Reading mutations in a minibinder for UreE

The target is the urease accessory protein UreE from Helicobacter acinonychis.

Target sequence: MIIERLTGNLRDLNPLDFKVDYVDLEWFETRKKIARFKTRQGKDIAIRLKDAPKLGLSQGDILFKEEKEIIAINILDSEVIHIQAKSVAEVAKICYEIGNRHATLYYGESQFEFKTPFEKPTLALLEKLGVQNRVLSSKLDSKERLTVSMPHNEPNFKVSLASDFKVVMK

Starting binder sequence: HLTPESILAEFEERGKGLSKAHKRWFDIVILVVRRIFRAREAELGSVSQEEAREIYDVLAAILDRFARRDANGETDDGEEDQEDRRLREHHGQ

Predicted structure:
Amino acid sequence: MIIERLTGNLRDLNPLDFKVDYVDLEWFETRKKIARFKTRQGKDIAIRLKDAPKLGLSQGDILFKEEKEIIAINILDSEVIHIQAKSVAEVAKICYEIGNRHATLYYGESQFEFKTPFEKPTLALLEKLGVQNRVLSSKLDSKERLTVSMPHNEPNFKVSLASDFKVVMK
Amino acid sequence: HLTPESILAEFEERGKGLSKAHKRWFDIVILVVRRIFRAREAELGSVSQEEAREIYDVLAAILDRFARRDANGETDDGEEDQEDRRLREHHGQ
């Protein structure tokens, strides 16, 4: 079966009214627009999303819904760095440093909390900055995502263009 | 006298001169700072001048770092984002 659009989310339903089957995704698999999946029950499905969510498929997004049956997205737990900032200034520094390493950043539970997938260099950076953190297994839900991949086909125009542009800026 | 509104307006304007990639990332920094300013104002009524000055200085330093990298021709264009790398490694590609 081919799914061309999402039809809602489990958070807006009583899941006890339905037999719910799942497609399990890693956090980094949630931004595919065209893909094939196998559900937990062994069903083969394909997506070809017309209006795919920019941040990716979110926890509980419904791929297929009939009267008594649902197929929905489950985002698998993964190893996650939970970050606790102490000030707005520290938040700005964290966002800059994490983004500068091309890491993915998510909002945490409060305005001073963030999440990023675990990587040793990222952890080392946070330790160097003296930023409070802890590593645990948790879910990186796409609706909380701050960053998405950029197209990397932009040319690197060196020196003369950058210098001219910078002079005009100032 | 610094206000959240004046700080954000200034850096949104100054960020317009950055390269496409660095402006995109700087805009994310501004977005997060704006969200937190709004939450603080709702909870505390204001942001102290000390904190506002600190935030201004951090944003100025971040902007300067991006501008310096642009002047040096240093860009993110050739670097693989973590998401893309994890996806590639997951499929054994």

All structures and binding effects here are predicted by computer, not measured in a laboratory.

Q: With the starting binder as the parent sequence, what comes of G to S at position 17, E to A at position 54 and Q to A at position 82?

A: The variant is expected to be a weaker binder, so the parent sequence stays. In helix 4, the binder's Q82 lies against target W27, A103 and P117 and hydrogen bonds to E119 and the T104 backbone. Alanine keeps only a backbone bond to target H102. Binder A54 hardly reaches target A89, and position 17 makes no lasting contact. Losing the glutamine is a plausible cause, though it is not tested alone.

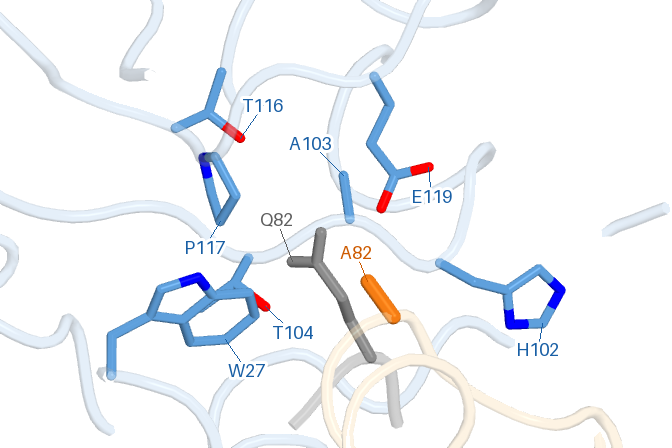
Q to A at position 82, with the old side chain gray, the new one orange and target residues, including W27, H102 and E119, blue. These views use one predicted model apiece and draw its polar contacts as dashes; some don't hold up in repeat predictions, and the text doesn't count them.

Q: What does D to E at position 77, in a binder loop, do by itself?

A: A weaker binder is expected, and the mutation is dropped. Neither acid holds a steady contact with the target. The binder shifts, and its L87 leaves target K32, but the local contacts do not explain the result.

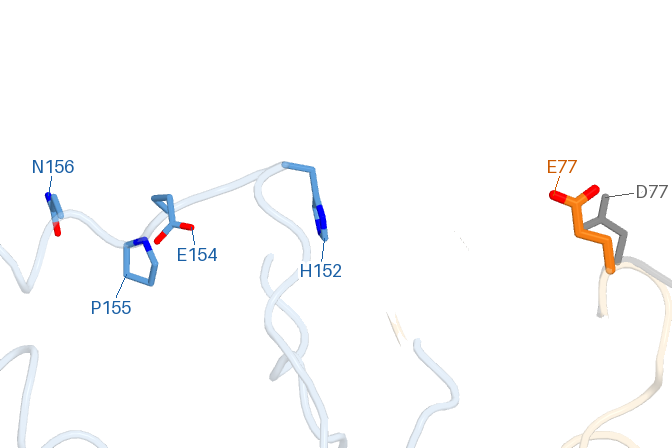
D to E at position 77, with target H152, E154, P155 and N156.

Q: How about G to V at position 17, I to M at position 55 and F to V at position 66?

A: This design is also expected to be a weaker binder. In helix 3, binder I55 touches target V88 and A89, whereas methionine reaches only V88. Valine at 66 still meets target Y96, and position 17 stays out of contact. A looser fit along the target helix may be responsible.

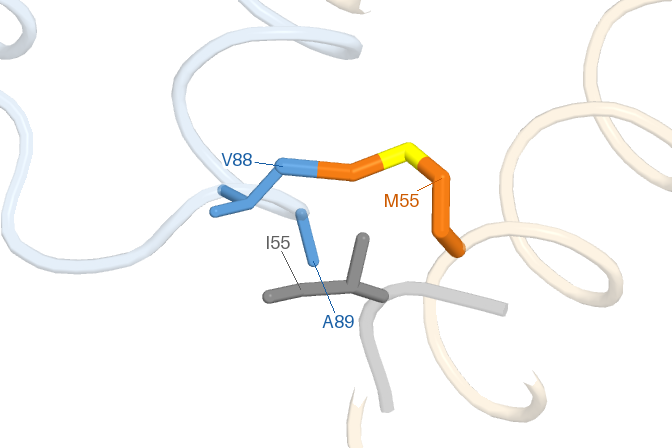
I to M at position 55, with target V88 and A89.

Q: What follows from A to M at position 21, R to M at position 35 and I to L at position 62?

A: Predicted binding is about the same, so the parent sequence is retained. In helix 2, binder M21 gains target H102, while M35 keeps target Y107 and trades Q111 for S163. Leucine at 62 covers target A92 and Y96 as isoleucine does, in keeping with their similar size and nonpolar character.

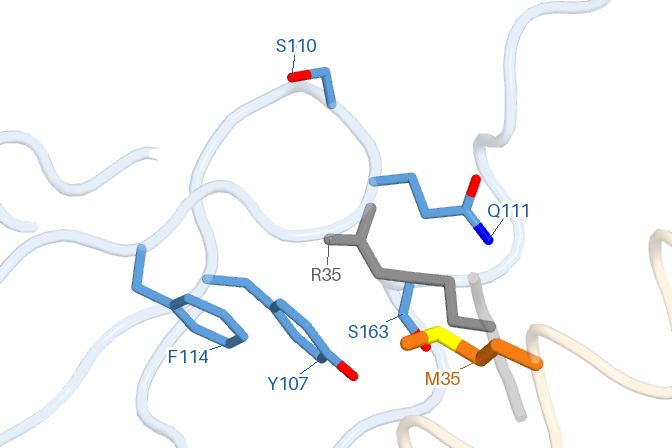
R to M at position 35, with target residues including Y107, Q111 and S163.

Q: What happens with L to H at position 18, V to W at position 32 and G to Q at position 73?

A: The result is expected to be a far weaker binder, and it cannot be placed reliably on the target. In the parent sequence, V32 of helix 2 nestles among target V91, C95, F114 and L146, while loop positions 18 and 73 make no stable contact. Tryptophan is probably too large for that hydrophobic pocket.

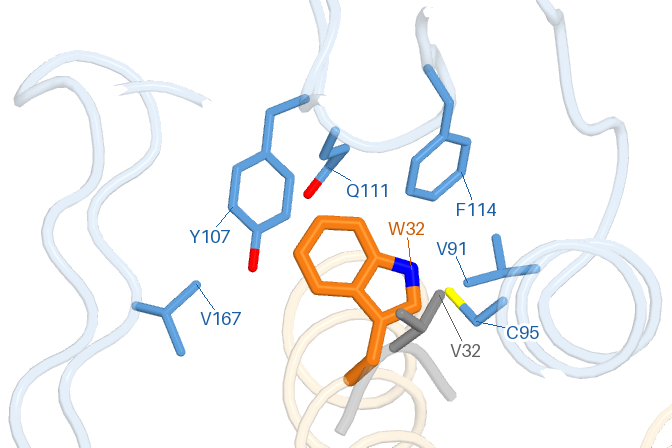
V to W at position 32, with the old binder overlaid on the new pose near target V91, C95 and F114.

Q: Does L to W at position 87, in helix 4, matter?

A: The variant is expected to bind about as well as the parent sequence and is not kept. Both side chains rest on target F28, E29 and K32. The binder shifts, and the site seems to accept the larger ring without rewarding it.

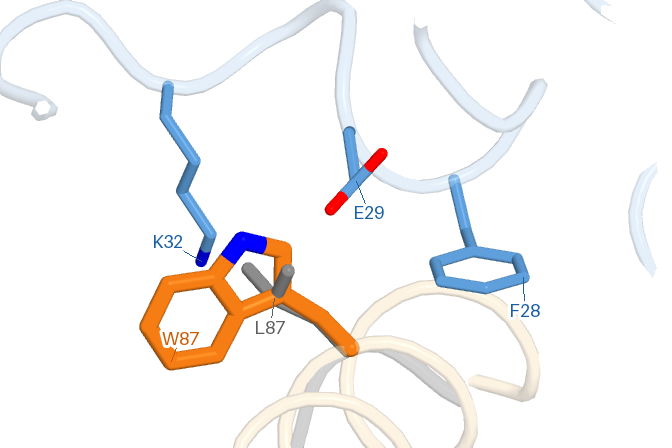
L to W at position 87, with target F28, E29 and K32.

Q: What about R to M at position 35, E to W at position 83 and H to N at position 91?

A: Together they are expected to make a weaker binder. Binder E83 forms salt bridges with target R31 and R145. Tryptophan adds packing and a hydrogen bond to target T104, but cannot pair with those charges. Binder N91 loses the hydrogen bond to target K32, and M35 loses target Q111. The lost polar pairings probably outweigh the added packing.

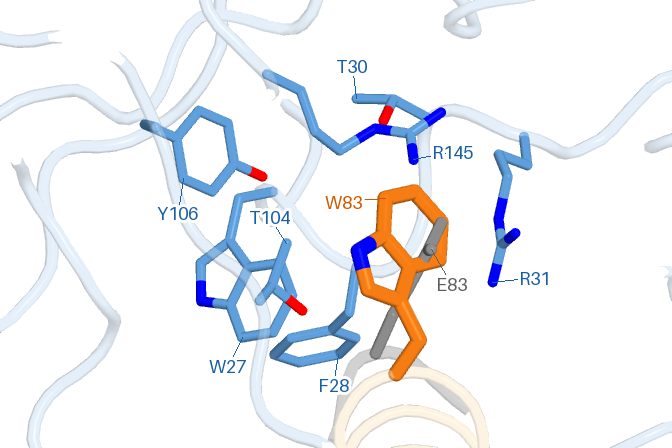
E to W at position 83, with target residues including R31, T104 and R145.

Q: How does the binder fare with R to Y at position 35, V to Y at position 58 and D to N at position 77?

A: It is expected to be a much weaker binder. Binder Y35 exchanges target Y107 for F165, Y58 adds target K93, and N77 hydrogen bonds to target H102 and the N100 backbone. Meanwhile, binder D76 and E79 both let go of target H102. A disturbed loop could contribute, but the contacts do not account for so large a drop.

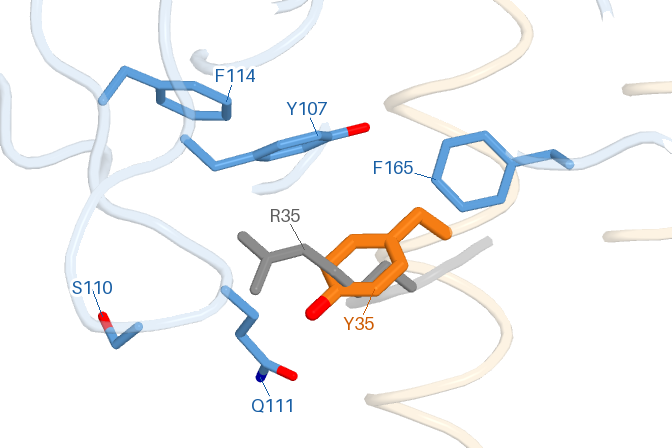
R to Y at position 35, with target residues including Y107, Q111 and F165.

Q: What is the effect of R to M at position 40, D to K at position 77 and D to Y at position 81?

A: The expected result is a weaker binder. Methionine gives up the contact of binder R40 with target F112. In the loop, Y81 settles against target H102, S149 and M150, while K77 finds no steady partner. Every replacement of binder D77 so far accompanies a predicted loss, so the aspartate may help shape its loop.

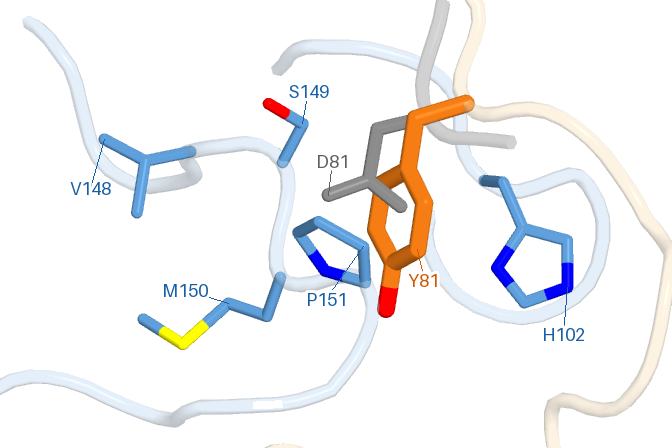
D to Y at position 81, with target residues including H102, S149 and M150.

Q: What if the step combines I to Y at position 36, I to M at position 55 and Q to R at position 82?

A: A far weaker binder is expected. Binder Y36 keeps target V88 and F112 but loses V91, and M55 again loses target A89. Arginine at 82 hydrogen bonds to target T122 and the R101 backbone, in place of glutamine's bonds to T104 and E119. The longer side chains may fit poorly, though the blame cannot be divided among them.

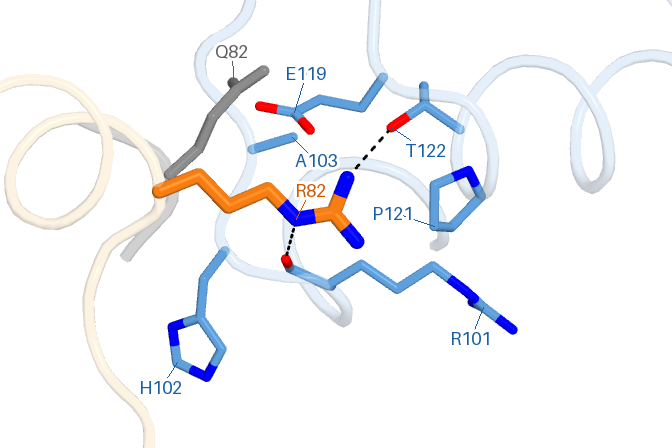
Q to R at position 82, with the old binder overlaid on the new pose near target R101, H102, E119 and T122.

Q: Where do V to W at position 32, D to L at position 81 and R to N at position 85 lead?

A: They lead to what is expected to be a much weaker binder, with no trustworthy bound structure. In the parent sequence, R85 forms a salt bridge with target E119, which neutral asparagine cannot do, and D81 only grazes the target. Both variants carrying W32 lack a reliable placement, which strengthens the suspicion that it overfills the pocket.

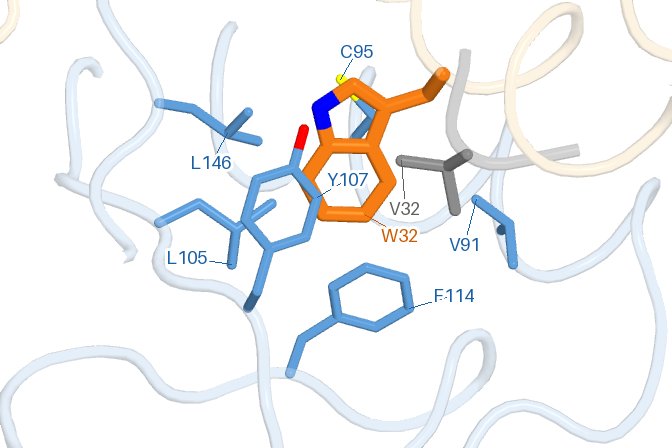
V to W at position 32, with target residues including V91, C95, F114 and L146.

Q: What does R to Y at position 86, in helix 4, do alone?

A: Expected binding is essentially unchanged, and the starting binder remains the parent sequence. Tyrosine lies against target W27 and F28 as arginine does. It replaces the salt bridge to target E119 with a hydrogen bond and loses the bond to the F118 backbone. A positive charge appears dispensable here.

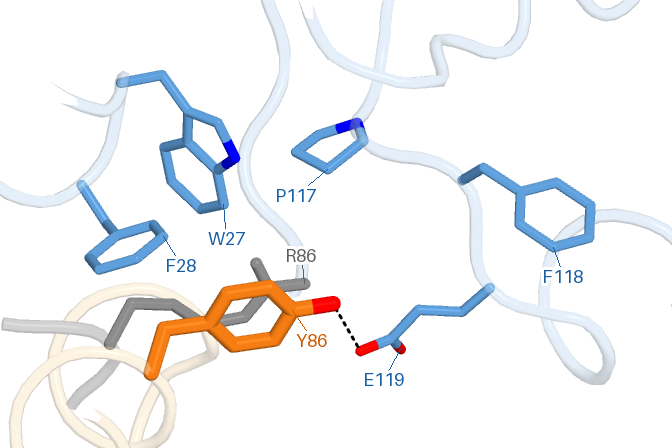
R to Y at position 86, with target residues including W27, F28 and E119.

Q: And A to S at position 39, in helix 2?

A: This variant is expected to be a stronger binder, and it becomes the parent sequence. Alanine only brushes target Q111, whereas serine hydrogen bonds to it. With no other mutation present, the gain belongs to serine, probably because its hydroxyl reaches a polar partner while adding little bulk.

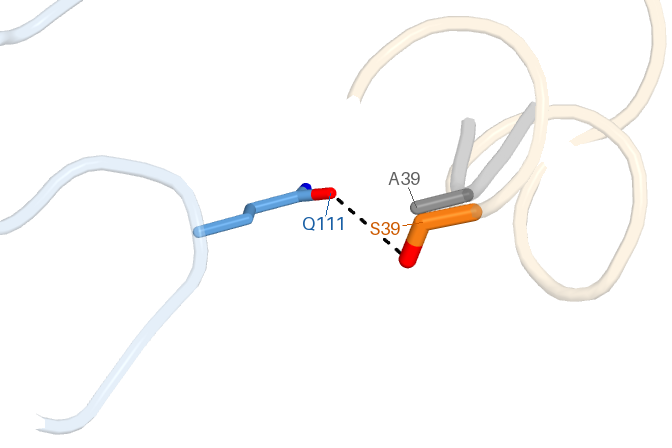
A to S at position 39, with the old binder overlaid on the new pose beside target Q111.

Q: What comes of K to E at position 23, W to Y at position 25 and E to L at position 80?

A: The design is expected to be a weaker binder and is set aside. Binder Y25 keeps target G99 and adds H102 and M150, while position 23 stays out of contact. In the loop, L80 loses target H152. The binder also shifts, parting its I28 from target T147 and its V32 from target L146, which may cost more than tyrosine gains.

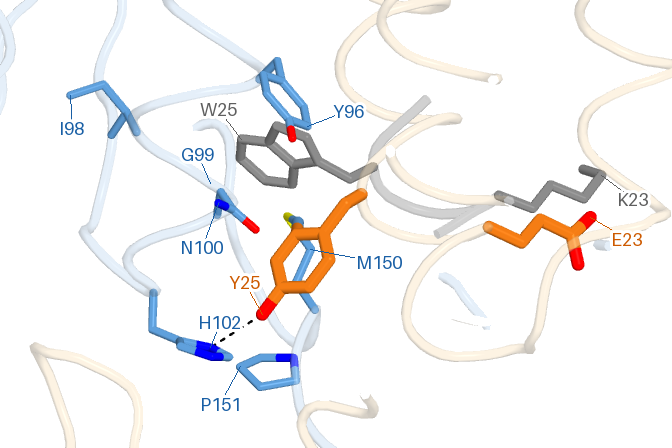
W to Y at position 25 and K to E at position 23, with target residues including G99, H102 and M150.

Q: How about I to L at position 30, I to A at position 36 and S to A at position 39, all in helix 2?

A: A stronger binder is expected, and all three mutations pass into the parent sequence. Binder A36 still reaches target V88, V91 and F112. A39 gives up serine's hydrogen bond but rests against target Q111, and L30 makes no steady contact. Binder F37 now meets target V88. The smaller residue at 36 may let the helix seat more snugly, although no variant isolates it.

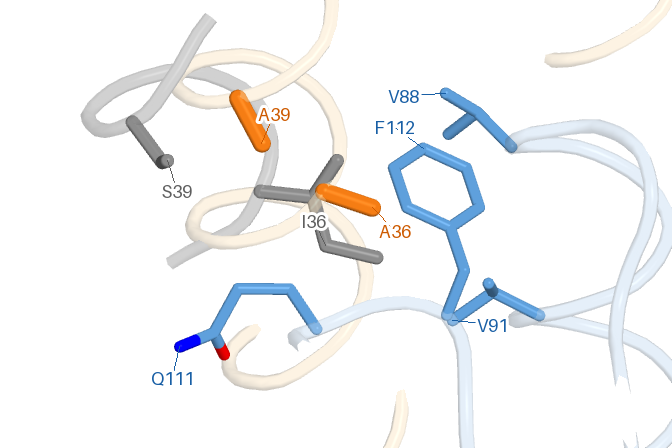
I to A at position 36 and S to A at position 39, with target V88, V91, Q111 and F112.

Q: What follows from V to A at position 32, R to N at position 34 and I to V at position 55?

A: Binding is expected to stay about level, so the parent sequence stands. Binder A32 only skims the pocket that valine fills, N34 gains a hydrogen bond to the backbone of target K158, and V55 keeps target V88 and A89. Underfilling the pocket seems tolerable, though new contacts elsewhere could mask a cost.

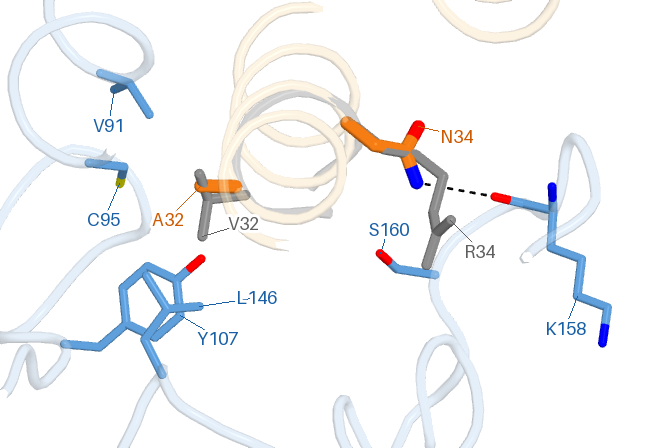
V to A at position 32 and R to N at position 34, with the old binder overlaid on the new pose near target V91, C95 and K158.

Q: What if V to A at position 32 comes with R to D at position 65 and R to Y at position 86?

A: The variant is expected to be neither stronger nor weaker to any clear degree, and it is not adopted. Alanine again makes only glancing contact. Binder D65 hydrogen bonds to target Y96 where arginine lies against it, and Y86 hydrogen bonds to target E119. Both keep a partner of the old side chain, which may limit the effect.

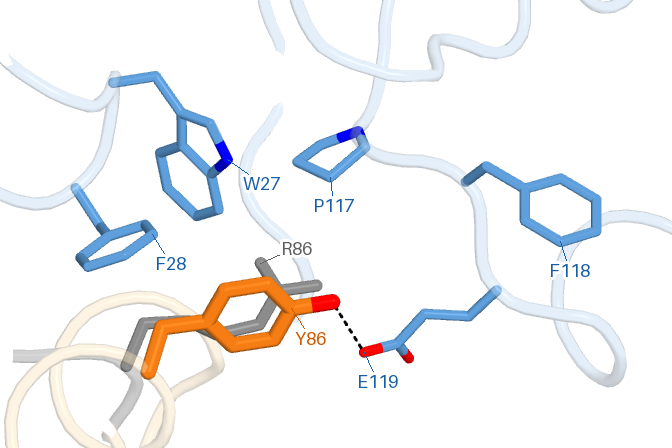
R to Y at position 86, with target residues including F28, F118 and E119.

Q: How does R to Y at position 86 behave alone in the current parent sequence?

A: An equally strong binder, or nearly so, is expected, and arginine stays. Tyrosine touches target W27 and F28 and hydrogen bonds to E119, apparently offsetting the lost salt bridge and backbone bond.

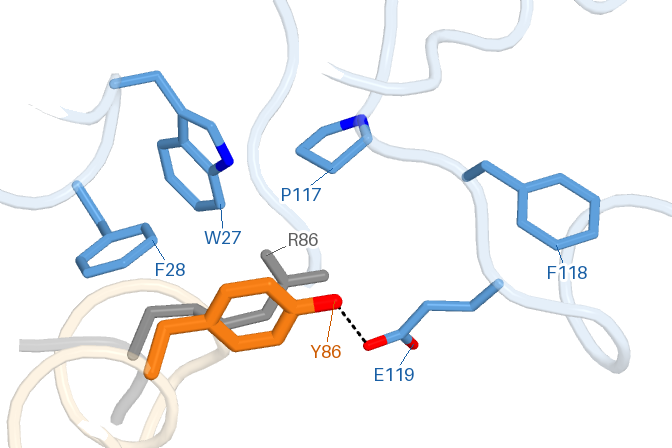
R to Y at position 86, with target W27, F28, P117, F118 and E119.

Q: What happens with R to N at position 34, R to V at position 40 and I to V at position 55?

A: This design is expected to be a slightly stronger binder, and it becomes the parent sequence. Binder N34 has no steady partner, and V55 keeps target V88 and A89. Valine at 40 loses arginine's hydrogen bond to the backbone of target K86 and scarcely reaches V88 and F112. These contacts do not explain the small gain.

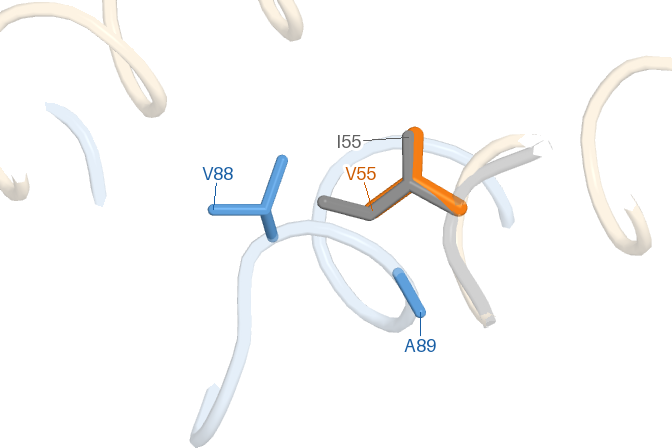
I to V at position 55, with the old binder overlaid on the new pose beside target V88 and A89.

That design is the best overall. It is expected to be a far stronger binder than the start, and its interface is predicted with confidence. It carries I to L at position 30, R to N at position 34, I to A at position 36, R to V at position 40 and I to V at position 55.

Final binder sequence: HLTPESILAEFEERGKGLSKAHKRWFDIVLLVVNRAFRAVEAELGSVSQEEAREVYDVLAAILDRFARRDANGETDDGEEDQEDRRLREHHGQ

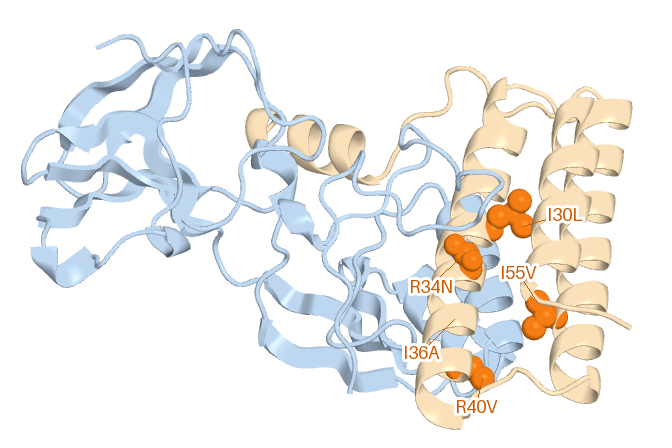
The final complex, with the target pale blue, the binder pale orange and side chains that differ from the start as orange spheres.

The predictions favor compact, nonpolar side chains against the target helix that runs through V88, V91, A92, C95 and Y96. Binder I28, V29, V32 and A36 carry this patch, supported by valine or isoleucine at 55 and isoleucine or leucine at 62. Position 39 suits a small residue facing target Q111.

Around helix 4, the predictions favor matched polar groups: binder Q82 hydrogen bonding to target H102, T104 and E119, and binder E83 pairing with target R31 and R145. Position 86 accepts arginine or tyrosine, position 87 accepts leucine or tryptophan, and the loop fares best with D77.

The clearest thing to avoid is tryptophan at 32. Tyrosine at 36, methionine at 55 and replacements of binder Q82 or E83 also appear only in designs expected to be weaker binders, though all of these come with other mutations. Extra bulk can add contacts on this target without improving predicted binding.